Designing a nanobody against a clostridial PilZ domain protein

The target is a PilZ domain protein from Clostridium, and the sequence used here may be just one domain of it. The site is a surface of beta strands and adjoining loops that mixes hydrophobic and charged side chains. Every structure is a prediction and every binding outcome is inferred from one, with nothing measured.

Target sequence: MLKNIYKKGQYIYITPEKRHGERASFNLDIHYPRINDESLYEKYKSNKALMKGINISSTGISLLSKVPVKLGDFISFSMRIGNYPSFWCLCEAKWINHMNEHYLVGCEFFSLTMEQINIIKDYVKKSIQIPISDG

Starting nanobody: QVQLVESGGGLVQAGGSLRLSCAASRSISNVVLMGWYRQAPGKQRELVADIDDDGSTSYADSVKGRFTIARDNAKNTAYLQMNSLKPEDTAVYYCNALFAGPGGAFLWGQGTQVTVSS

The predicted pose of the binder on its target:
């Protein structure tokens, strides 16, 4: 909740006032993303992930990308959540924070099935954490 | 609460070296990106260097070849080795972390002064 932001050492608690469609921590290494349906493998051959999913909700995912991303780009990749079978995921870049050679990208999912939405909702429900409780 | 505490700043002559440390009060295993920014008087805060959790680094052009960033997850610490310092490197240096934990967050340290005399 931004209204009750508490700063310490310039730490900013980002906690929505209500946690309705809340985001959960997520850690997905993405080695073979496609941007606008183009493979990046030949251009960025690496055994390291090109993108990492860092939080997720039923409507979107935040990505930390080593590959340049532009507003409105469509990003697709293989999504894996817990023990569920992986599925091909498509999302659209809605905001970008460019940090030198890294891109923090906020994405909205595009065309998830209801089953896929429910898988994500179940994961989020089980994984919700208040981002930094008073310690 | 997690806190980041910078240390290692100070006064040094041009051509000298300093090593900055950024110690986290808790584990940094869920930090996907750590880095340093700097801010000189009257200027905007600028990224100096960062390092992600798989060891990939990036640097501002003005410091490439002179500065090296590293992280030691066992000590919950990130380091910035600054060699061949120039007067234009004078600034307050701030450590920064981006957490992959639930909710996600940016965390900033309090800053440490680096002054390079000619």
């Amino acid at each position: 909740m931004l209204k009750n932001i508490y700063k310490k050492g310039q730490y900013i608690y980002i906690t929505p006032e209500k946690r309705h469609g809340e985001r959960a921590s997520f850690n997905l290494d993405i080695h073979y993303p496609r941007i606008n349906d183009e493979s990046l493998y030949e251009k960025y051959k690496s055994n390291k992930a090109l993108m990492k999913g860092i939080n997720i909700s039923s409507t979107g995912i935040s990505l930390l990308s080593k590959v340049p991303v532009k507003l409105g780009d469509f990003i697709s990749f293989s999504m894996r959540i817990g023990n569920y079978p992986s599925f091909w995921c498509l999302c659209e870049a809605k905001w970008i924070n460019h940090m030198n050679e890294h891109y923090l990208v906020g994405c909205e999912f595009f065309s998830l099935t209801m089953e896929q939405i429910n898988i994500i909702k179940d994961y989020v429900k089980k994984s919700i954490q208040i981002p930094i409780s008073d310690g | 609460q997690v806190q980041l505490v910078e240390s290692g700043g100070g006064l040094v002559q041009a051509g000298g070296s300093l090593r900055l440390s950024c110690a986290a009060s808790r584990s940094i295993s869920n930090v996907v990106l750590m880095g340093w920014y700097r801010q000189a008087p009257g200027k905007q805060r600028e990224l100096v260097a960062d390092i992600d959790d798989d060891g990939s680094t990036s640097y501002a052009d003005s410091v490439k070849g002179r500065f090296t960033i590293a992280r030691d997850n066992a000590k919950n610490t990130a380091y910035l080795q600054m060699n061949s310092l120039k007067p234009e490197d004078t600034a307050v240096y701030y450590c920064n972390a981006l957490f992959a934990g639930p909710g996600g967050a940016f965390l900033w340290g309090q800053g440490t002064q680096v002054t390079v005399s000619s």

Numbering is sequential along each chain rather than by an antibody scheme. Residues belong to the nanobody unless marked as the target's.

At the start, Val32 and Leu33 in CDR1 rest against target Ile54 and Met99, respectively. Aspartates in CDR2 form salt bridges with target Lys52 and Lys66. Phe106 in CDR3 and Trp108 in the framework pair their backbones with target Ile12 and Gln10. Each trial is compared with the working design, the best so far.

Q: Trial 1 makes Pro102Ser and Gly104Ile in CDR3. What happens?

A: The pair is predicted to improve binding and enters the working design. Pro102 only grazes target Ser25, whereas serine makes a backbone hydrogen bond to target Asn55. Gly104 hardly reaches target Ile14, but isoleucine pairs with its backbone and nestles against target Ile54, Asn55 and Leu104. Leu98 loses its own contact with target Leu104. Covering a hydrophobic patch plausibly helps, though the two mutations cannot be credited separately.

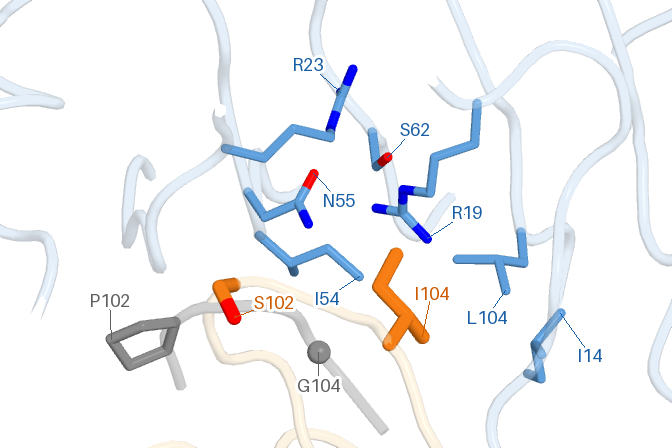
Gly104Ile and Pro102Ser near target Ile14, Ile54, Asn55 and Leu104, with old side chains gray, new ones orange and target residues blue. In every panel, a dashed line is a polar contact in that particular model; a bond that most other predictions lack is treated as absent in the text.

Q: What does Ala105Ile, in CDR3, do in trial 2?

A: Predicted binding is about the same, and the working design stands. Alanine touches target Tyr13, and isoleucine reaches both that ring and target Tyr11. Meanwhile Ile104 loses contact with target Asn55, which may offset the added surface.

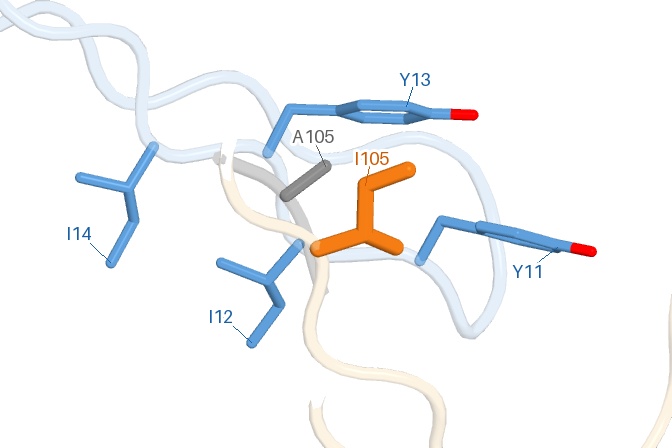
Ala105Ile beside target Tyr11 and Tyr13.

Q: Trial 3 pairs Val32Glu in CDR1 with Tyr59Gln in CDR2. How does it fare?

A: The prediction hardly moves, so neither is kept. Valine lies against target Ile54 and Leu64. Glutamate keeps the first, gives up the second and forms a salt bridge with target Lys52. Tyr59 has no steady contact, and glutamine merely brushes target Asn100. Ser102 also loses its bond to target Asn55, so gains and losses seem to cancel.

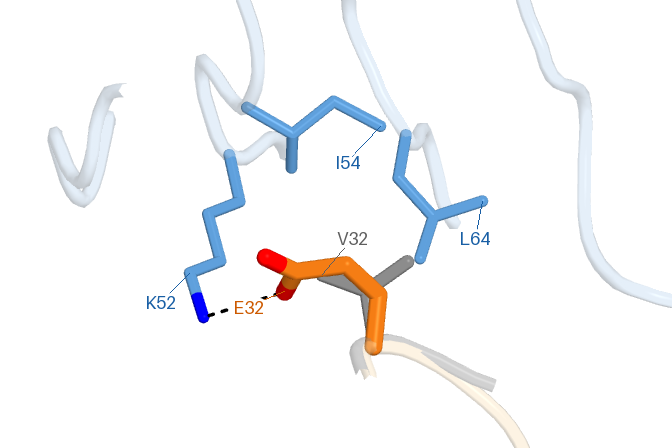
Val32Glu among target Lys52, Ile54 and Leu64.

Q: What follows from Ile104Met and Phe106Ser, both in CDR3, in trial 4?

A: Predicted binding is far weaker, and both are dropped. Ile104 and Phe106 pair with the backbone of target Ile14 and Ile12, and their side chains cover a patch including target Ile54, Met99 and Leu104. The mutant cannot be placed reliably on the target, so its contacts are unknown. Swapping a large ring for a small polar group, and a branched side chain for a flexible one, may undo this anchor.

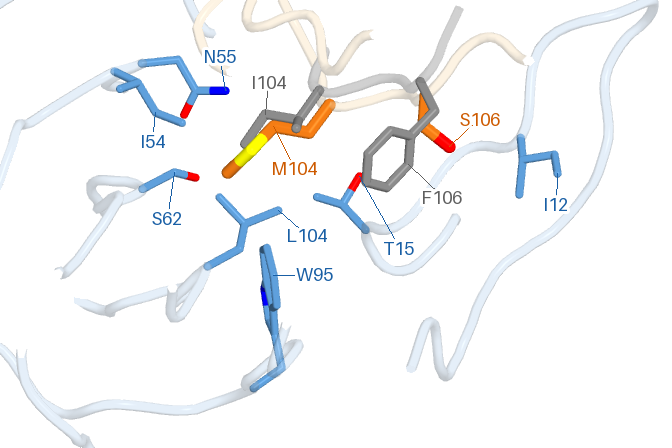
Ile104Met and Phe106Ser with target Ile12, Ile54, Trp95 and Leu104.

Q: Trial 5 tests Gly101Asn in CDR3. Does the prediction change?

A: It stays roughly level, and the working design is unchanged. Glycine skims target Ala24, Ser25 and Asn55. Asparagine makes a backbone hydrogen bond to target Asn55, but Ser102 loses its own, so the bond in effect moves along the loop.

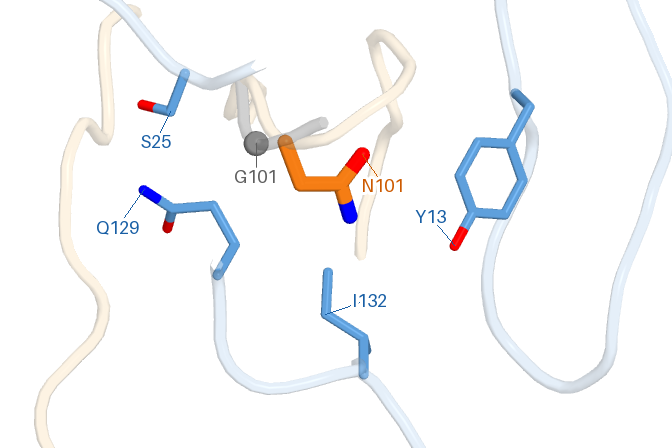
Gly101Asn with target Tyr13, Ser25, Gln129 and Ile132.

Q: Trial 6 combines Asp53Asn in CDR2 with Ala105Ile. What is the result?

A: This design comes out ahead in the prediction, and both mutations are carried forward. Position 53 trades its salt bridge with target Lys52 for a hydrogen bond, and Ile105 again adds target Tyr11 to target Tyr13. The nanobody shifts: Asp54 switches its salt bridge from target Lys66 to target Lys52, framework Tyr37 bonds to target Asn100, and Val32 and Ile104 each lose some contact. Since Ala105Ile alone was neutral, the gain probably needs Asp53Asn, perhaps because it thins a crowded run of negative charges.

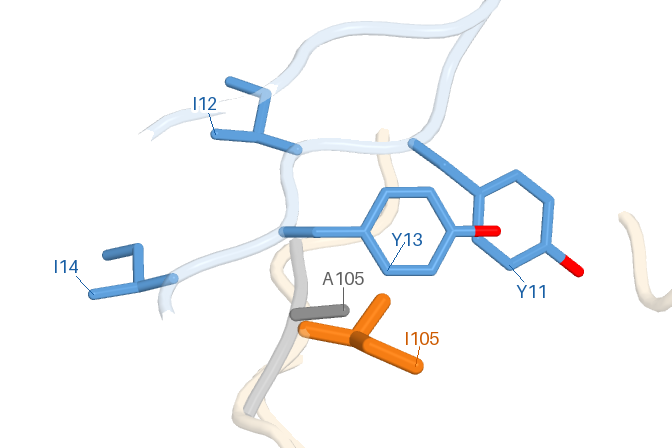
Ala105Ile next to target Tyr11 and Tyr13.

Q: How do the CDR3 mutations Ala100Arg and Ser102Tyr perform in trial 7?

A: They are expected to hurt and are set aside. Ala100 touches target Ile54 and bonds through its backbone to target Ser25. Arginine loses that bond while making others to target Asn27 and the backbone of target Gly53. Tyrosine replaces serine's backbone bond to target Arg19 with contact against target Arg23. The pose shifts, and Asn30 in CDR1 loses its bonds to target Ser25 and Phe26, suggesting that the added bulk displaces nearby loops.

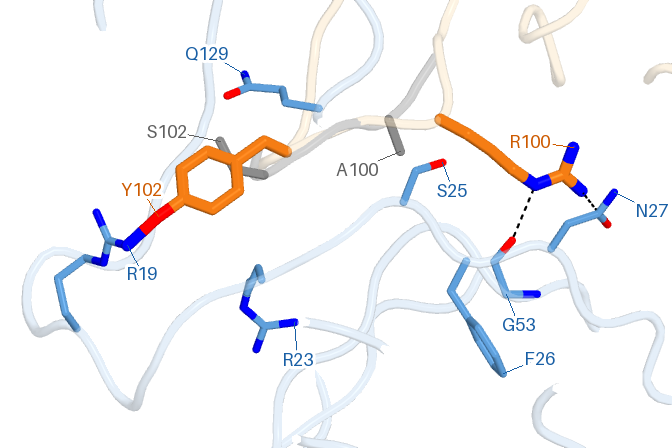
Ala100Arg and Ser102Tyr near target Arg19, Arg23, Ser25 and Asn27.

Q: Trial 8 makes Leu98Phe and Leu107Ile, at either end of CDR3. What is the outcome?

A: The mutant falls far behind in the prediction and is discarded. Leu98 touches target Leu64, and phenylalanine extends to target Ile54 and Leu104 as well. Ile107 keeps leucine's contact with target Tyr11 but not with target Gln10. Farther off, Asn30 and Asp54 lose hydrogen bonds to target Phe26 and Lys48. The ring may act as a wedge, touching more while unsettling its surroundings.

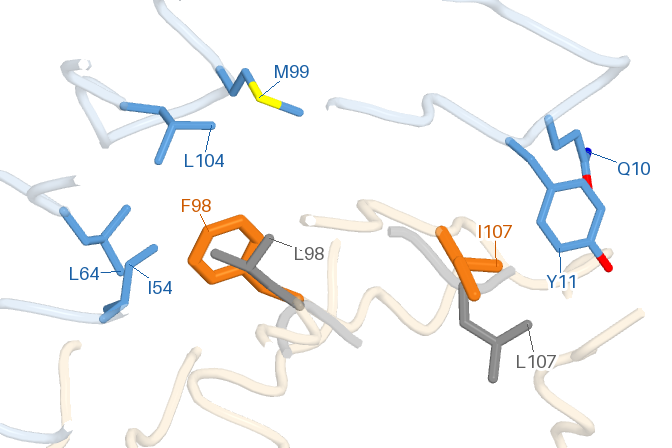
Leu98Phe and Leu107Ile with target Gln10, Tyr11, Ile54, Leu64 and Leu104.

Q: Trial 9 brings Asp54Ser and Ser56Asp in CDR2 together with Phe106Leu. How does that compare?

A: Predicted binding is stronger, and all three join the working design. Asp54 has a salt bridge with target Lys52 and a backbone bond to target Lys48, whereas serine hydrogen-bonds to target Asp29 and Lys52. Position 56 goes from a hydrogen bond with target Lys66 to salt bridges with target Lys48 and Lys66, although Asp52 loses its bridge to the latter. The negative charge thus moves away from an acidic neighbour to a spot between lysines, a plausible benefit. Leu106 keeps the backbone pairing and the contact with target Met99, leaning on target Ile12 instead of Ile14, and Ile104 gains a bond to target Thr15. No single mutation can claim the gain.

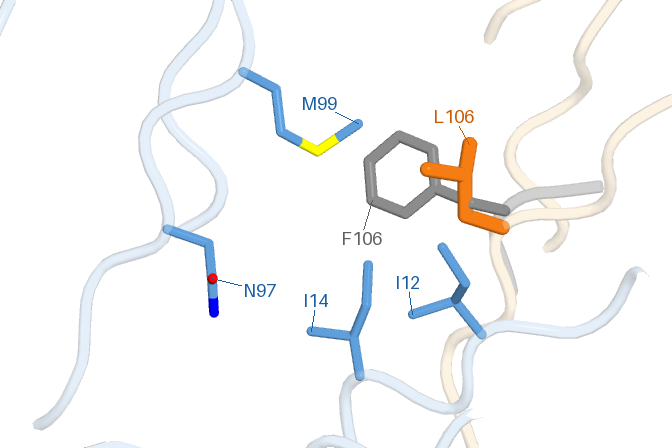
Phe106Leu among target Ile12, Ile14 and Met99.

Q: What do Gly101Leu, Ser102Tyr and Leu106Ile do to CDR3 in trial 10?

A: They are predicted to impair binding severely, and none is kept. Leu101 simply retains the backbone bond that glycine now makes to target Asn55. Tyr102 gives up serine's bond to the backbone of target Glu17, spreading over target Thr15, Arg19 and Arg23 and bonding to target Asn55. Ile106 keeps its backbone pairing but loses side-chain contact with target Ile12. Ile104 loses contacts with target Ile14 and Thr15, and Trp108 with target Ile12, so the loop appears to sit less snugly along the strand.

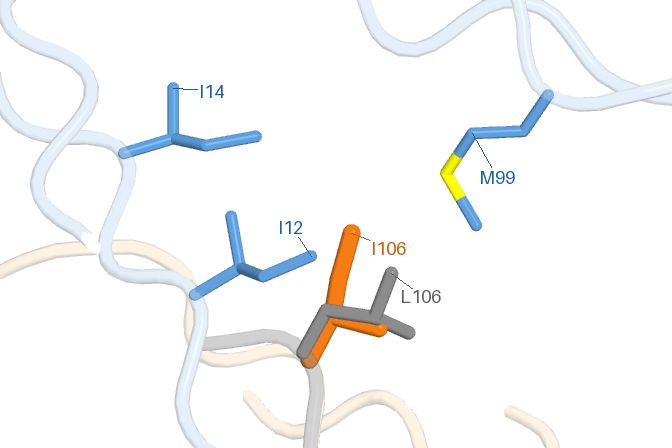
Leu106Ile beside target Ile12, Ile14 and Met99.

Q: Trial 11 places Ser54Arg and Ser58Arg in CDR2. What does the prediction say?

A: Predicted binding is weaker, so the serines stay. Arg54 replaces hydrogen bonds to target Asp29 and Lys52 with a salt bridge to the aspartate. Ser58 scarcely meets target Glu101, while arginine bonds to the loop from target Asn100 to His102. However, Leu33, Leu47 and Leu98 lose contact with target Leu64, Asn100 and Met99, respectively. That lost packing, and positive charge near the target's lysines, may outweigh the new bonds.

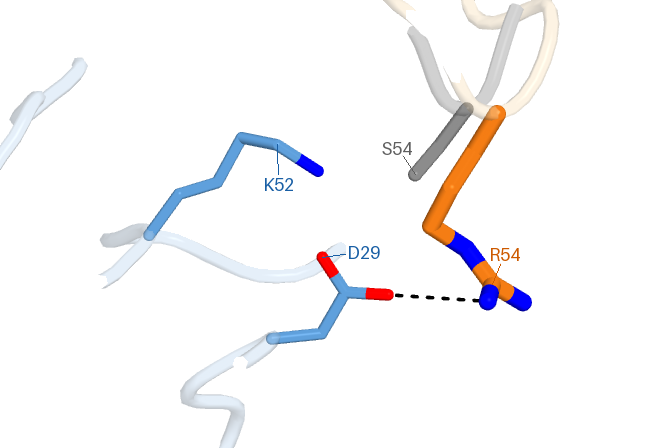
Ser54Arg near target Asp29 and Lys52.

Q: What is the effect of Ser102Gly in trial 12?

A: Little changes in the prediction, and serine is retained. Its hydrogen bond to the backbone of target Glu17 disappears, leaving glycine in only faint contact with that loop and with target Arg23 and Asn55. The serine side chain therefore seems dispensable in this design.

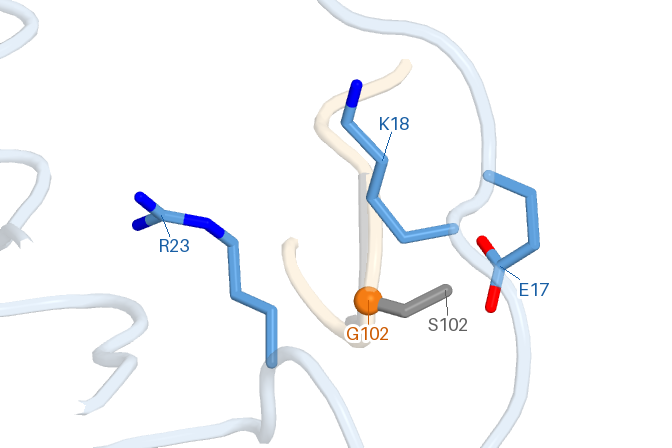
Ser102Gly near target Glu17, Lys18 and Arg23.

Q: Trial 13 changes all three CDRs, with Leu33Glu, Asn53Val and Leu107Phe. How does it do?

A: The set is expected to hurt badly and is rejected. Leu33 rests on target Leu64 and His102, whereas glutamate only hydrogen-bonds to the histidine. Val53 touches target Lys52 but cannot make asparagine's side-chain bond to it. Phe107 keeps target Tyr11 and exchanges target Gln10 for Ile132. Ile104 and Trp108 also lose hydrophobic contacts. A charge on a greasy patch is a likely cost, but the blame cannot be divided.

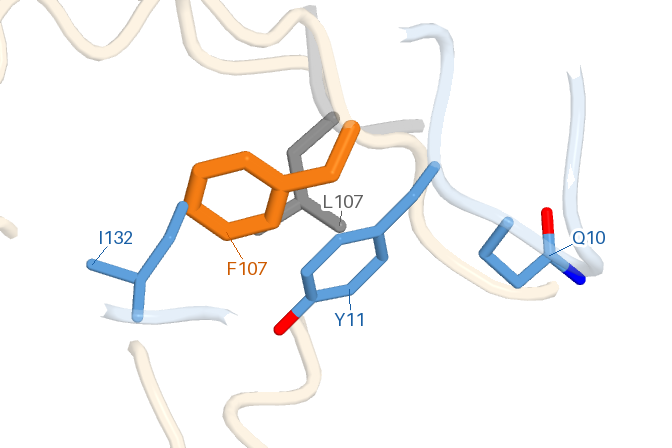
Leu107Phe with target Gln10, Tyr11 and Ile132.

Q: What comes of Val32Arg and Leu107Tyr in trial 14?

A: They come out behind in the prediction, leaving the working design as it is. Arg32 keeps valine's contact with target Ile54 and adds hydrogen bonds to target Ser25 and Phe26. Tyr107 stays against target Tyr11 but leaves target Gln10. Asn53 loses its bond to target Lys52, perhaps because arginine brings a like charge close to that lysine.

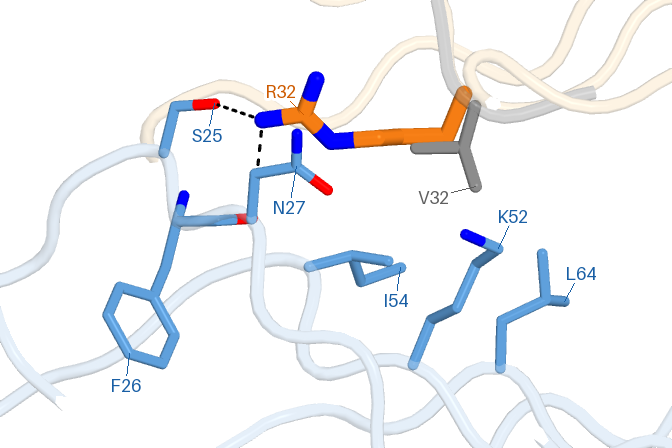
Val32Arg among target Ser25, Phe26, Lys52 and Ile54.

Q: Trial 15 tries Leu106Ala with Leu107Ile. Where does that leave the design?

A: The pair is predicted to impair binding and is not adopted. Alanine preserves the backbone pairing with target Ile12 but loses leucine's side-chain contacts with target Ile12 and Met99. Ile107 again misses target Gln10, and Leu98 slips off target Met99. Backbone pairing apparently needs hydrophobic packing to support it.

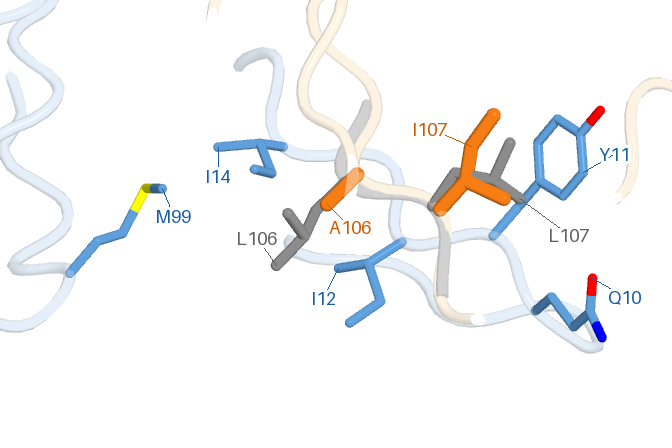
Leu106Ala and Leu107Ile with target Gln10, Tyr11, Ile12 and Met99.

Q: How does trial 16, with Ser58Thr and Leu98Phe, turn out?

A: Predicted binding is much weaker, and neither mutation stays. Threonine sits more firmly than serine against target Glu101. Phe98 adds target Ile54, Leu64 and Leu104 to leucine's contact with target Met99, yet Ile104 loses its bond to target Thr15 and Trp108 its contact with target Ile12. Leu98Phe is common to this trial and trial 8, making an oversized ring the likely cause, though it is not tested alone.

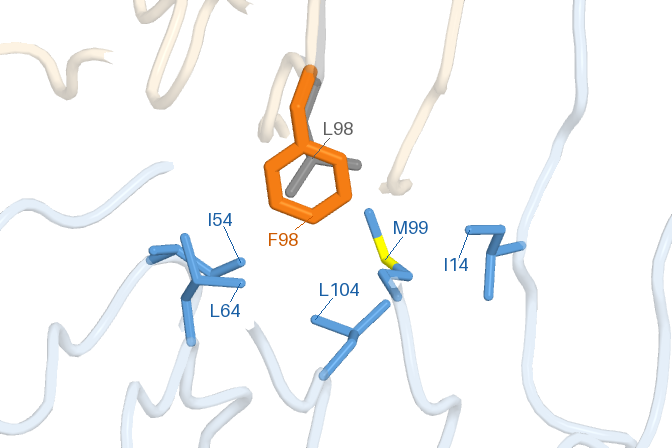
Leu98Phe among target Ile54, Leu64, Met99 and Leu104.

Q: Trial 17 joins Ser102Tyr to Leu107Ser. What results?

A: The combination is expected to hurt, so it is left out. Tyr102 lies against target Arg19 instead of bonding to the backbone of target Glu17. Ser107 touches target Tyr11 but not Gln10, and Trp108 loses contact with target Ile12. Either mutation could be responsible, as each position has been changed this way only alongside others.

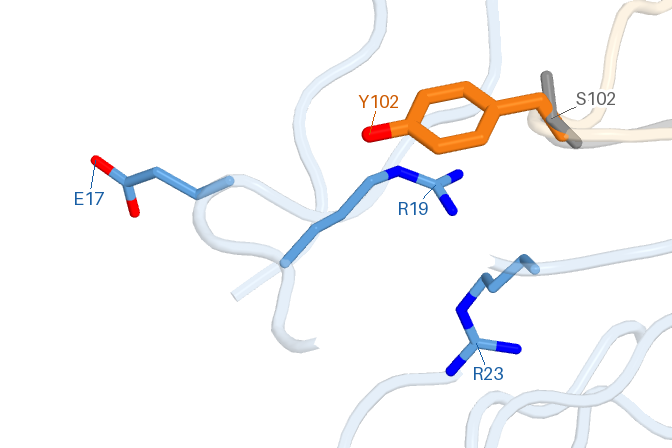
Ser102Tyr near target Glu17, Arg19 and Arg23.

Q: Trial 18 makes Gly101Asn on the current working design. What happens?

A: It is predicted to improve binding and is kept. Asparagine retains glycine's backbone bond to target Asn55 while touching and hydrogen-bonding to target Glu17. Ser102 gains a bond to the backbone of target Lys18 and Asp52 meets target Lys52, though Asn30 loses some contact with target Ser25. The same mutation was neutral in trial 5, so the intervening changes probably bring the target's Glu17 loop within reach.

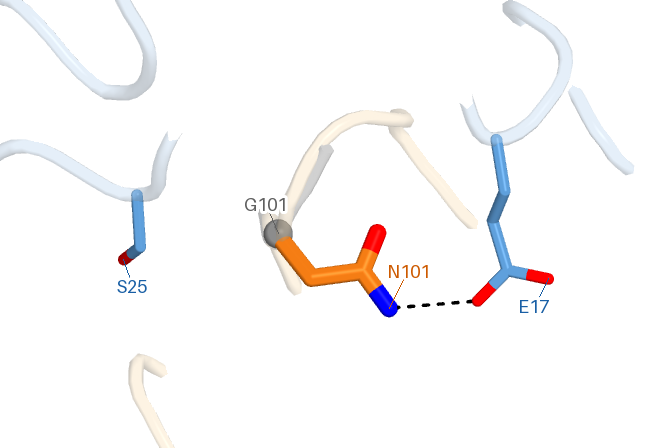
Gly101Asn with target Glu17 and Ser25.

The design from trial 18 is the best overall, with a confidently modelled interface and far stronger predicted binding than the start. It carries Asp53Asn, Asp54Ser, Ser56Asp, Gly101Asn, Pro102Ser, Gly104Ile, Ala105Ile and Phe106Leu.

Final nanobody: QVQLVESGGGLVQAGGSLRLSCAASRSISNVVLMGWYRQAPGKQRELVADIDNSGDTSYADSVKGRFTIARDNAKNTAYLQMNSLKPEDTAVYYCNALFANSGIILLWGQGTQVTVSS

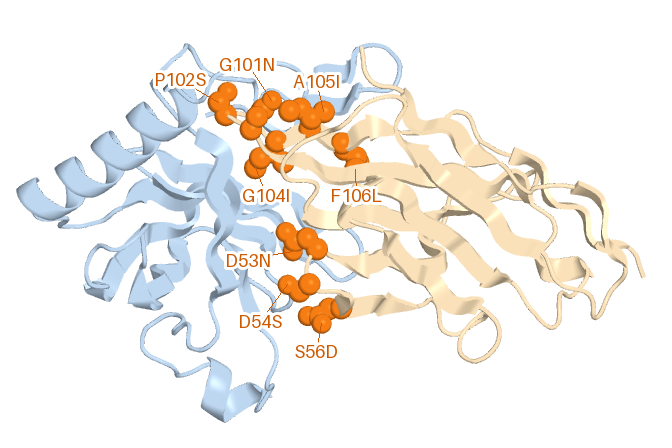
The final complex, with the target pale blue, the nanobody pale orange and side chains that differ from the start as orange spheres.

The predictions favor a binder that runs its backbone along the target's strand from Gln10 to Thr15, pairing through positions 104, 106 and 108, and backs this with well-fitted hydrophobic side chains. Ile104 covers target Ile14, Ile54, Trp95 and Leu104, Leu106 meets target Ile12 and Met99, and Leu107 lies against target Gln10 and Tyr11. Leu98, Val32 and Leu33 complete the hydrophobic face.

Around it, the predictions favor compact polar residues: Asn53 and Ser54 for target Lys52, an aspartate at 56 between target Lys48 and Lys66, and Asn101 for target Glu17. Small residues suit 100 and 102.

The changes to avoid, all judged in combination with others, are phenylalanine at 98, tyrosine at 102, serine, alanine or isoleucine at 106, replacement of Leu107, glutamate at 33, and arginine at 32, 54, 58 or 100. Several of these add contacts and still weaken predicted binding, so a new contact is best weighed against what it displaces.